# Fitting a minibinder to a bacterial nucleotidyltransferase

How do you cover a surface where acids, bases and aromatic rings sit side by side? Burying a ring can pay, but burying a charge without a partner usually costs. That was the problem posed by this site on a bacterial nucleotidyltransferase family protein.

Here is the target: MEYRLKEILENSENIKKILNRALSLQMPNWYLGAGCIAQTVWNSLHNFDSDTGINDFDLVYYDAEDISYESEDIYIRKSKELFKDISIPVEIRNQARVHLWYEKHFGLPIKQYKSVEEAIASWPTTSTTIGVKYNNNGEFVVCAPNGLNDLFEMIVRPNKVQITKEIYEGKVERWVKIWPKLKIISWEKEEI

And here is the starting binder: QFTPYDRRMYDRMRRFAEAAKKRGDPEAPAFLEAVDEFEKKGISYDELRRQLGELAHLYSQEP

Predicted starting complex, target first:
Amino acid sequence: MEYRLKEILENSENIKKILNRALSLQMPNWYLGAGCIAQTVWNSLHNFDSDTGINDFDLVYYDAEDISYESEDIYIRKSKELFKDISIPVEIRNQARVHLWYEKHFGLPIKQYKSVEEAIASWPTTSTTIGVKYNNNGEFVVCAPNGLNDLFEMIVRPNKVQITKEIYEGKVERWVKIWPKLKIISWEKEEI
Amino acid sequence: QFTPYDRRMYDRMRRFAEAAKKRGDPEAPAFLEAVDEFEKKGISYDELRRQLGELAHLYSQEP
């Protein structure tokens, strides 16, 4: 399934640009991840244009040695210039900073993640707990702690590690309007 | 010009600042007033972020 994922993503012009250019930002422990990966695959499975319904690209990194806003903002400003030919926003996020804002948003304190992979494992659904990159050797790397089966079966299932019902249902409400073949697992029925 | 991206970011900031306000965050009420004023003037998210700084950045984060 990783080869199939790589093939689908490389057919997206914007995904290809981001994956090939992101190395020049020199962000530590980075991935392209979450919704845009799943949505690109769902577009392929629906025979839609690769960018259909994609509102942003999440480009994440992990730097626990500098969790300042100023450090993150430097990468954000660099990325705006680097990706100025991509009309869909590329959002930069240091996953070592999530605990600084998570409680304000959701009322639940969390510990600082220990790695970018731990952050990926916390994301809202089993189909979006996915990060991809090219490493320095040009190899396609996949981080998928929940595997790729739900993604390719178009199953949307809550990942109840950290998120709330509100987060899950908000995402699902938008997605079902765009991708009608999605098979939604309700929050209450999540046992798989 | 005020884009769909600007709308999404304003909605996100308002949602999370309202949640923080309900939990007693002392900075959230003034931030929400500023967001309302900026939105009425059609100010872009990028310009709002330049003027309101780290707090706007913080409330615009989501998982």

Every structure and binding effect was computed, not measured. A script chose the binder edits, applying each set to the best design so far, which I'll call the baseline.

## Trial 1

The p.Arg8Lys/p.Arg23Ser/p.Glu62Ala edits were neutral for predicted affinity, so the baseline stayed. In helix 1, Lys8 traded a hydrogen bond to target Asn55 for a salt bridge with target Asp56, while Ser23 lost arginine's contacts. Gain and loss may have cancelled. Binder Ala62 still bonded to target Arg93 through its backbone.

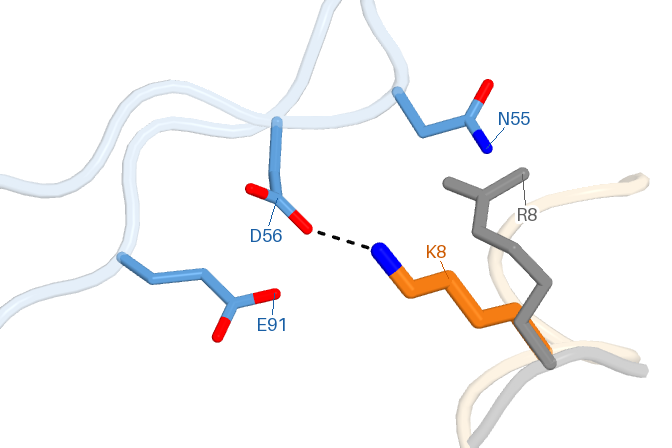
Here is p.Arg8Lys, old side chain gray and new orange, with target Asn55, Asp56 and Glu91 in blue. These views use one predicted model apiece and draw its polar contacts as dashes; some don't hold up in repeat predictions, and the text doesn't count them.

## Trial 2

For p.Phe16Arg/p.Phe31Met, predicted binding went downward. Binder Phe16 had rested against target His105 and Phe106, while Phe31, in helix 2, had no lasting contact. Losing that aromatic packing may have hurt, but the edited binder could not be placed reliably.

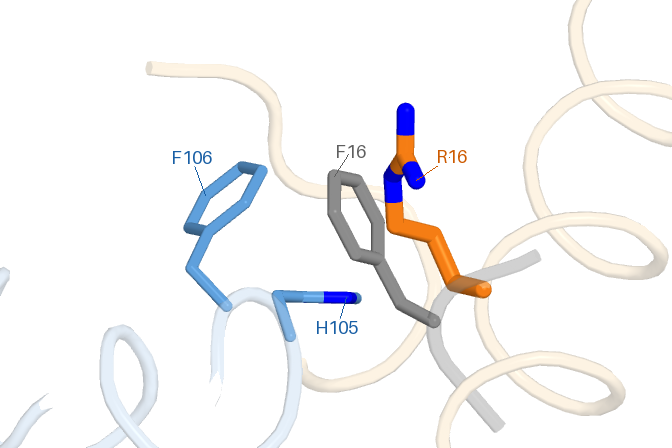
This is p.Phe16Arg beside target His105 and Phe106.

## Trial 3

The modelled verdict on p.Arg23Val/p.Glu54Ile/p.Leu58Tyr was greatly worsened binding. Binder Arg23 had bonded to the target's backbone; in helix 4, Glu54 had met target Tyr69, and Leu58 target Trp101 and Lys104. Without a trustworthy new structure, I can't divide the blame.

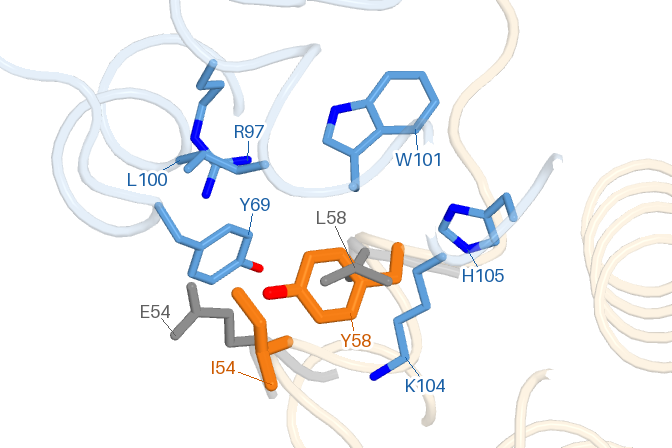
Here are p.Leu58Tyr and p.Glu54Ile near target Tyr69, Trp101 and Lys104.

## Trial 4

With p.Arg15Lys/p.Glu54His, predicted affinity stayed about at baseline, and neither edit was kept. Binder position 15 had no regular partner, and His54 leaned on target Tyr69 as glutamate had, suggesting that this contact needed no negative charge.

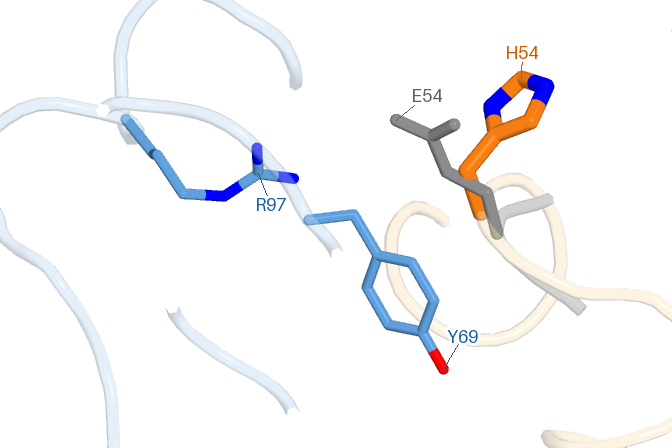
This is p.Glu54His with target Tyr69 and Arg97.

## Trial 5

The p.Arg23Lys/p.Leu58Val/p.Glu62Asp edits reduced predicted affinity. Each preserved chemical class but shortened a side chain. Perhaps valine could not reach target Trp101 as leucine had, though the new arrangement was too uncertain to tell.

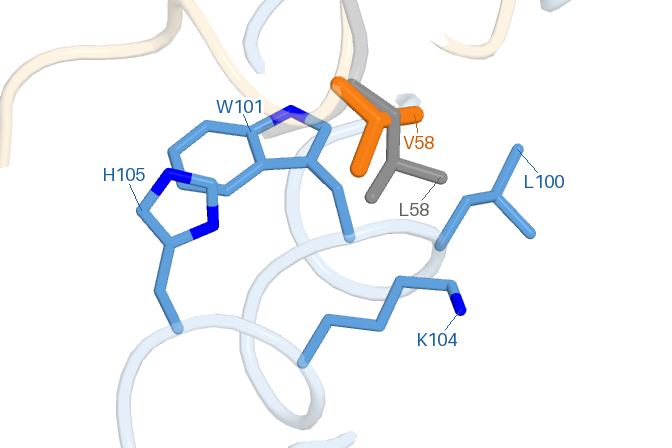
Here is p.Leu58Val near target Trp101, Lys104 and His105.

## Trial 6

For p.Pro63Ile, predicted binding went sharply upward, giving a new baseline. The binder's terminal proline had touched target Trp101 and Phe106. Isoleucine kept those, added target Tyr102 and Ile167, and made a backbone hydrogen bond to target Lys171. A branched hydrocarbon, free of proline's ring constraint, probably filled this hydrophobic patch better.

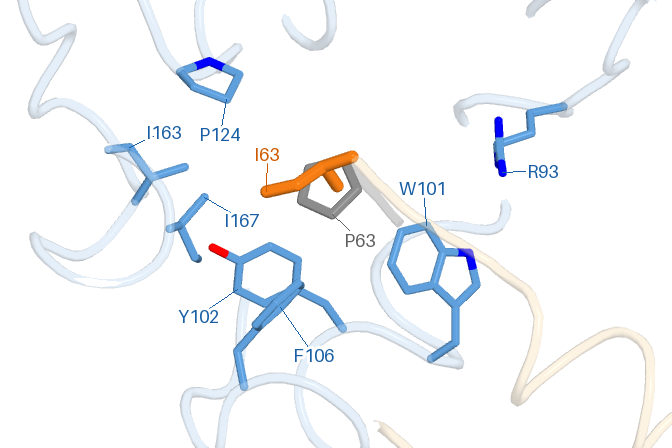
This is p.Pro63Ile among target Trp101, Tyr102, Phe106 and Ile167.

## Trial 7

The verdict on p.Phe16Arg/p.Phe31Met, now on the new baseline, was worsened predicted binding. Binder Arg16 kept target His105 but lost Phe106, while binder Met31 stayed out of contact. Binder Gln61 also lost its backbone bond to target His105. A new salt bridge from binder Glu27 to target Lys104 apparently could not compensate.

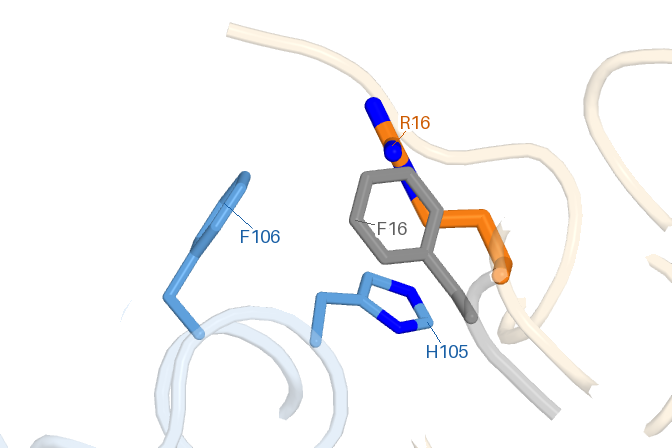
Here is p.Phe16Arg with target His105 and Phe106.

## Trial 8

Against the baseline, p.Val35Ile/p.Ile63Pro lowered predicted affinity greatly. Binder position 35 engaged nothing on the target, while the restored proline held only target Phe106. Given trial 6, I suspect the reversal at the tail.

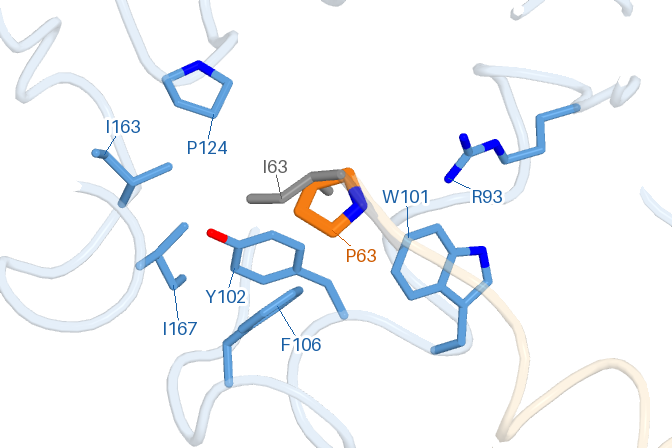
This is p.Ile63Pro among target Trp101, Tyr102, Phe106 and Ile167.

## Trial 9

Alone, p.Val35Ile was neutral for predicted affinity and was not kept. Neither side chain at this helix 2 position held the target, which pointed to proline as the cause of the previous loss.

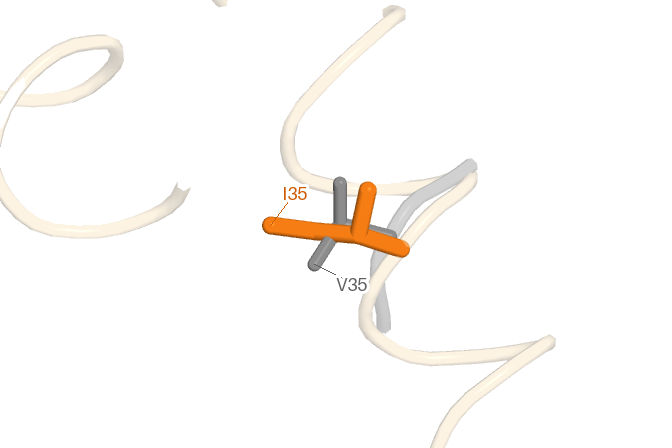
Here is p.Val35Ile, with no target residue close enough to draw.

## Trial 10

For p.Ser60Trp, predicted binding went steeply downward. This helix 4 serine had no stable partner, and tryptophan only grazed the target, around Ile76, Glu91 and Arg93. Its bulk may have disturbed the fit, but contacts were gained elsewhere, so they don't readily explain the drop.

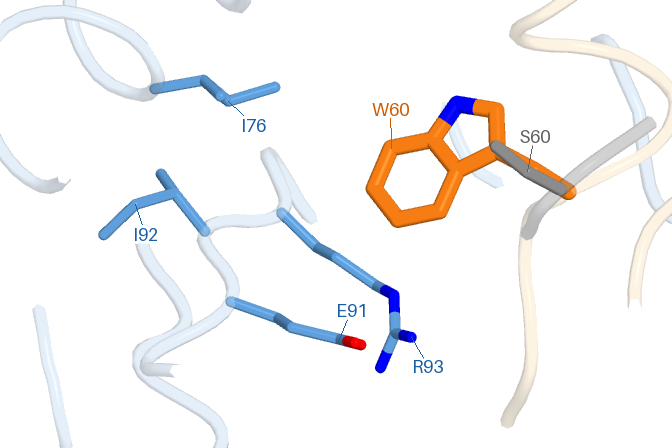
This is p.Ser60Trp near target Ile76, Glu91, Ile92 and Arg93.

## Trial 11

The computed verdict on p.Met9Arg/p.Phe16Ser was worsened binding. In helix 1, Arg9 formed a salt bridge with target Glu91 but approached the target's positive Arg93. Binder Ser16 replaced aromatic packing with a hydrogen bond to target His105, and binder Glu62 lost its bond to target Arg93. Losing the ring plausibly mattered, though that edit was not isolated.

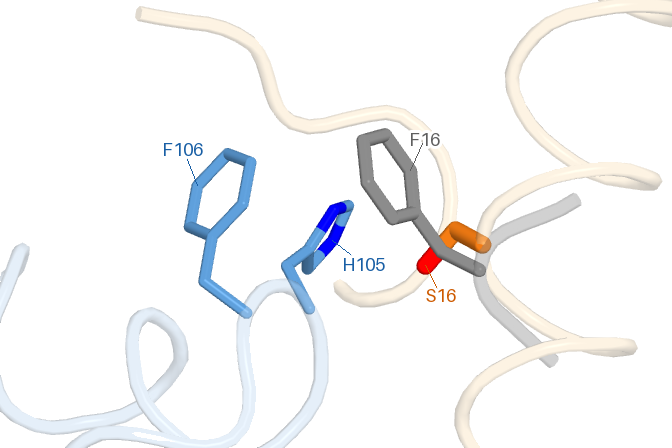
Here is p.Phe16Ser beside target His105 and Phe106.

## Trial 12

Relative to the baseline, p.Tyr59Met/p.Ser60Arg lowered predicted affinity greatly. Binder position 59 remained marginal. Arg60, next to it, paired with target Glu91 but came near target Arg93, and binder Phe16 slipped off target Phe106. As with tryptophan, size at position 60 may have been the trouble, here compounded by repulsion.

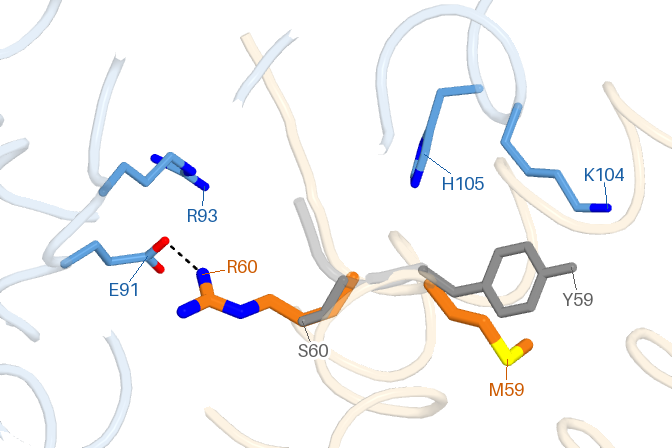
These are p.Ser60Arg and p.Tyr59Met near target Glu91, Arg93, Lys104 and His105.

## Trial 13

The p.Tyr5His/p.Leu58His/p.Ile63Leu edits reduced predicted affinity. Binder His5 still met target Pro89, and binder His58 exchanged packing on target Lys104 for a hydrogen bond to Arg97. At the tail, Leu63 lost target Trp101. Branching geometry may have mattered, but so might either histidine.

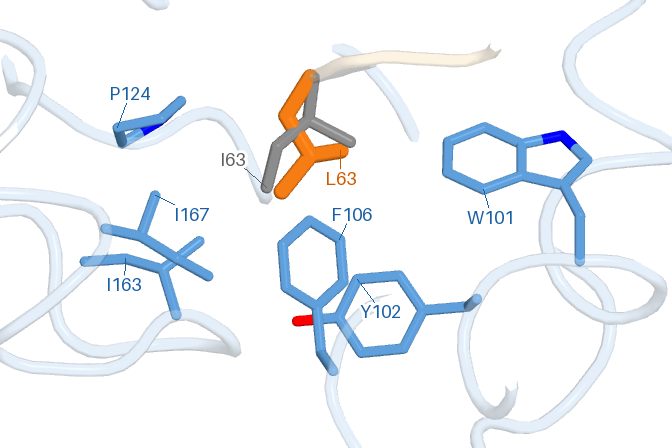
Here is p.Ile63Leu among target Trp101, Tyr102, Phe106 and Ile167.

## Trial 14

For p.Arg8Thr, the predicted direction of binding was downward. Arginine had lain against target Asn55 and bonded to its backbone. Threonine did neither, probably because it was too short; it is also a poorer helix former.

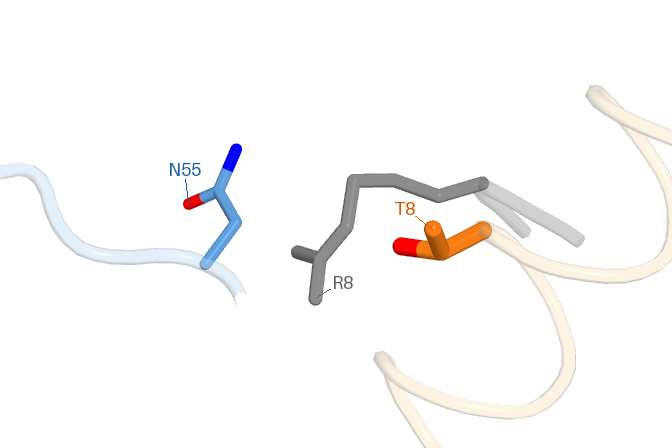
This is p.Arg8Thr beside target Asn55.

## Trial 15

The verdict on p.Met9Arg/p.Phe38Tyr/p.Glu62Asn was improved predicted binding, and all three entered the baseline. Methionine had only brushed target Glu91; arginine formed a salt bridge with it and packed against target Pro89, despite nearing target Lys80. Binder Tyr38 stayed out of contact, while Asn62 shed a charge and kept its backbone bond. Binder Tyr5 gained packing, although Arg8 lost its hydrogen bond. Unlike in trial 11, binder Phe16 remained, perhaps letting the bridge pay off, but I can't credit any edit alone.

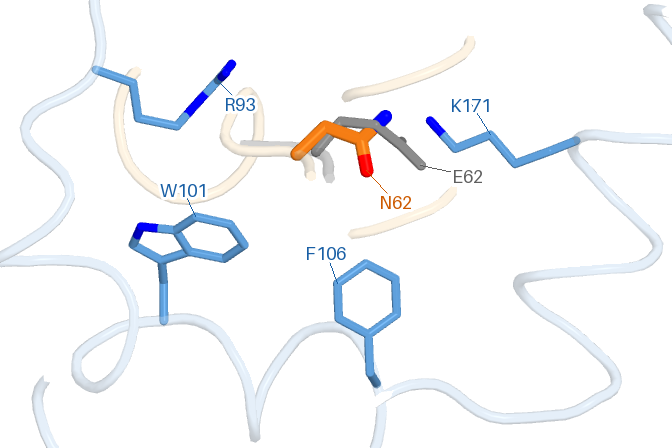
Here is p.Glu62Asn with target Arg93, Trp101, Phe106 and Lys171.

## Trial 16

Against that baseline, p.Ala20Ile/p.Leu58Lys lowered predicted affinity greatly. No dependable structure emerged. Lysine may have put a positive charge beside target Lys104, where leucine had packed, or isoleucine may have crowded a spot where alanine had just skimmed that same residue.

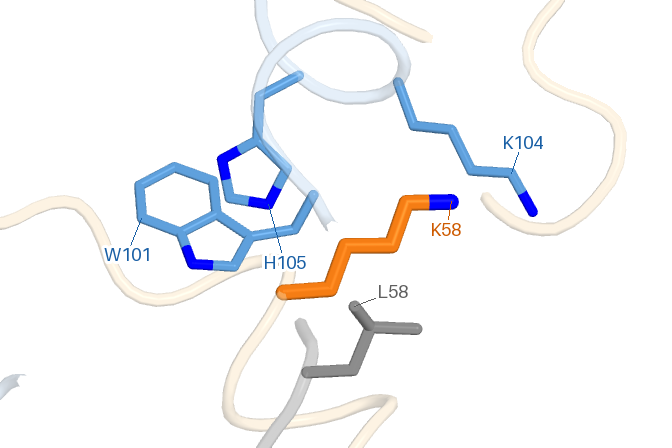
This is p.Leu58Lys near target Trp101, Lys104 and His105.

## Trial 17

The p.Arg8Leu/p.Arg50Glu edits enhanced predicted affinity and were carried forward. Leucine, unlike threonine, preserved packing against target Asn55. In helix 3, Glu50 formed a salt bridge with target Arg77, where arginine had found no partner. Binder Arg12 also gained a bridge to target Asp56. Better charge matching seemed the likely reason, though neither edit was tested separately.

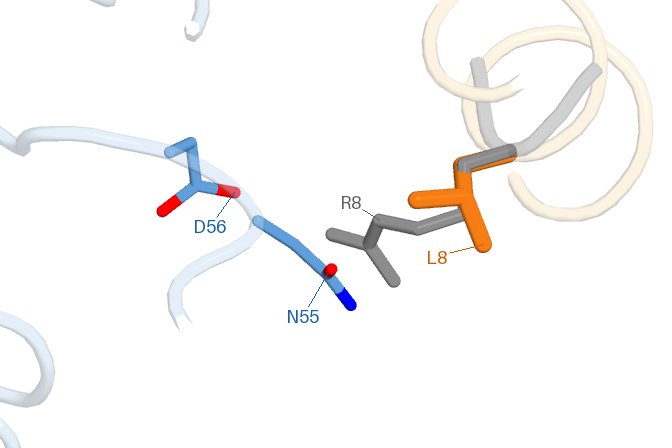
Here is p.Arg8Leu beside target Asn55 and Asp56.

## Trial 18

For p.Arg9Ala/p.Ile63Thr, predicted binding went sharply downward. Alanine gave up target Pro89 and the bridge to Glu91. Threonine, smaller and more polar than isoleucine, kept the aromatic contacts but lost target Ile167 and Lys171. Either loss, or both, could have driven the fall.

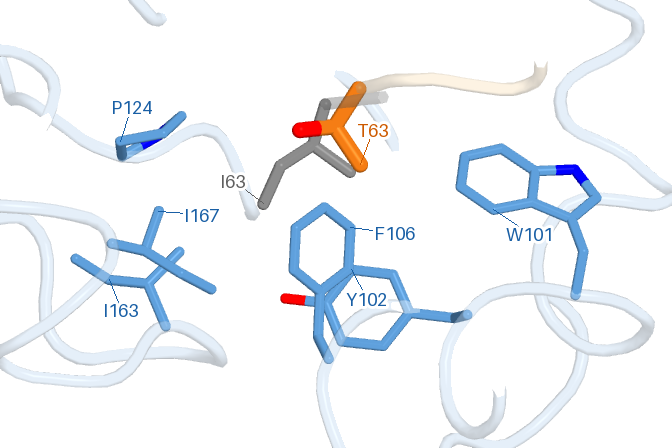
This is p.Ile63Thr among target Trp101, Tyr102, Phe106 and Ile167.

## What this target wants

The best design came from trial 17 and was predicted to bind far better than the start, with a confidently modelled interface. It carried p.Arg8Leu/p.Met9Arg/p.Phe38Tyr/p.Arg50Glu/p.Glu62Asn/p.Pro63Ile.

Here is its sequence: QFTPYDRLRYDRMRRFAEAAKKRGDPEAPAFLEAVDEYEKKGISYDELREQLGELAHLYSQNI

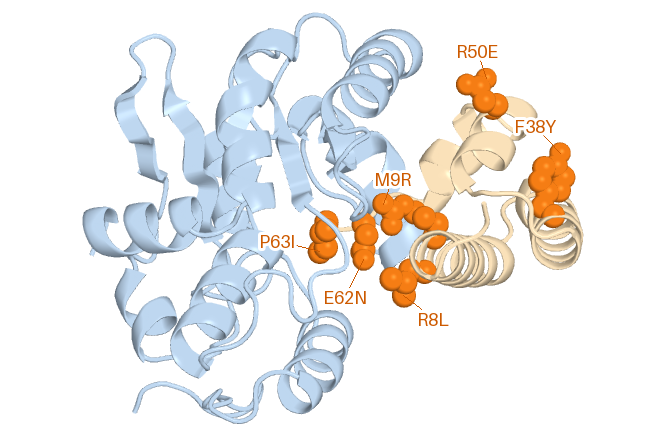
This is the whole final complex, target pale blue and binder pale orange, with changed side chains as orange spheres.

So what should you take away? Most clearly, the predictions favored isoleucine at binder position 63, against target Trp101, Tyr102, Phe106 and Ile167. They also favored keeping the binder's aromatic Phe16 and aliphatic Leu58, although those were only ever changed alongside other edits.

Around that core, the favored designs matched charges: binder Arg9 with target Glu91, binder Arg12 with target Asp56 and Glu91, and binder Glu50 with target Arg77. Binder position 8 appeared to need enough reach to meet target Asn55 or Asp56, while binder position 62 bonded through its backbone.

The predictions argued against proline at the binder's tip, threonine at position 8 and bulk at position 60. And watch the neighbors of any salt bridge: both designs whose new arginine reached target Glu91 while also approaching target Arg93 were predicted to bind less well.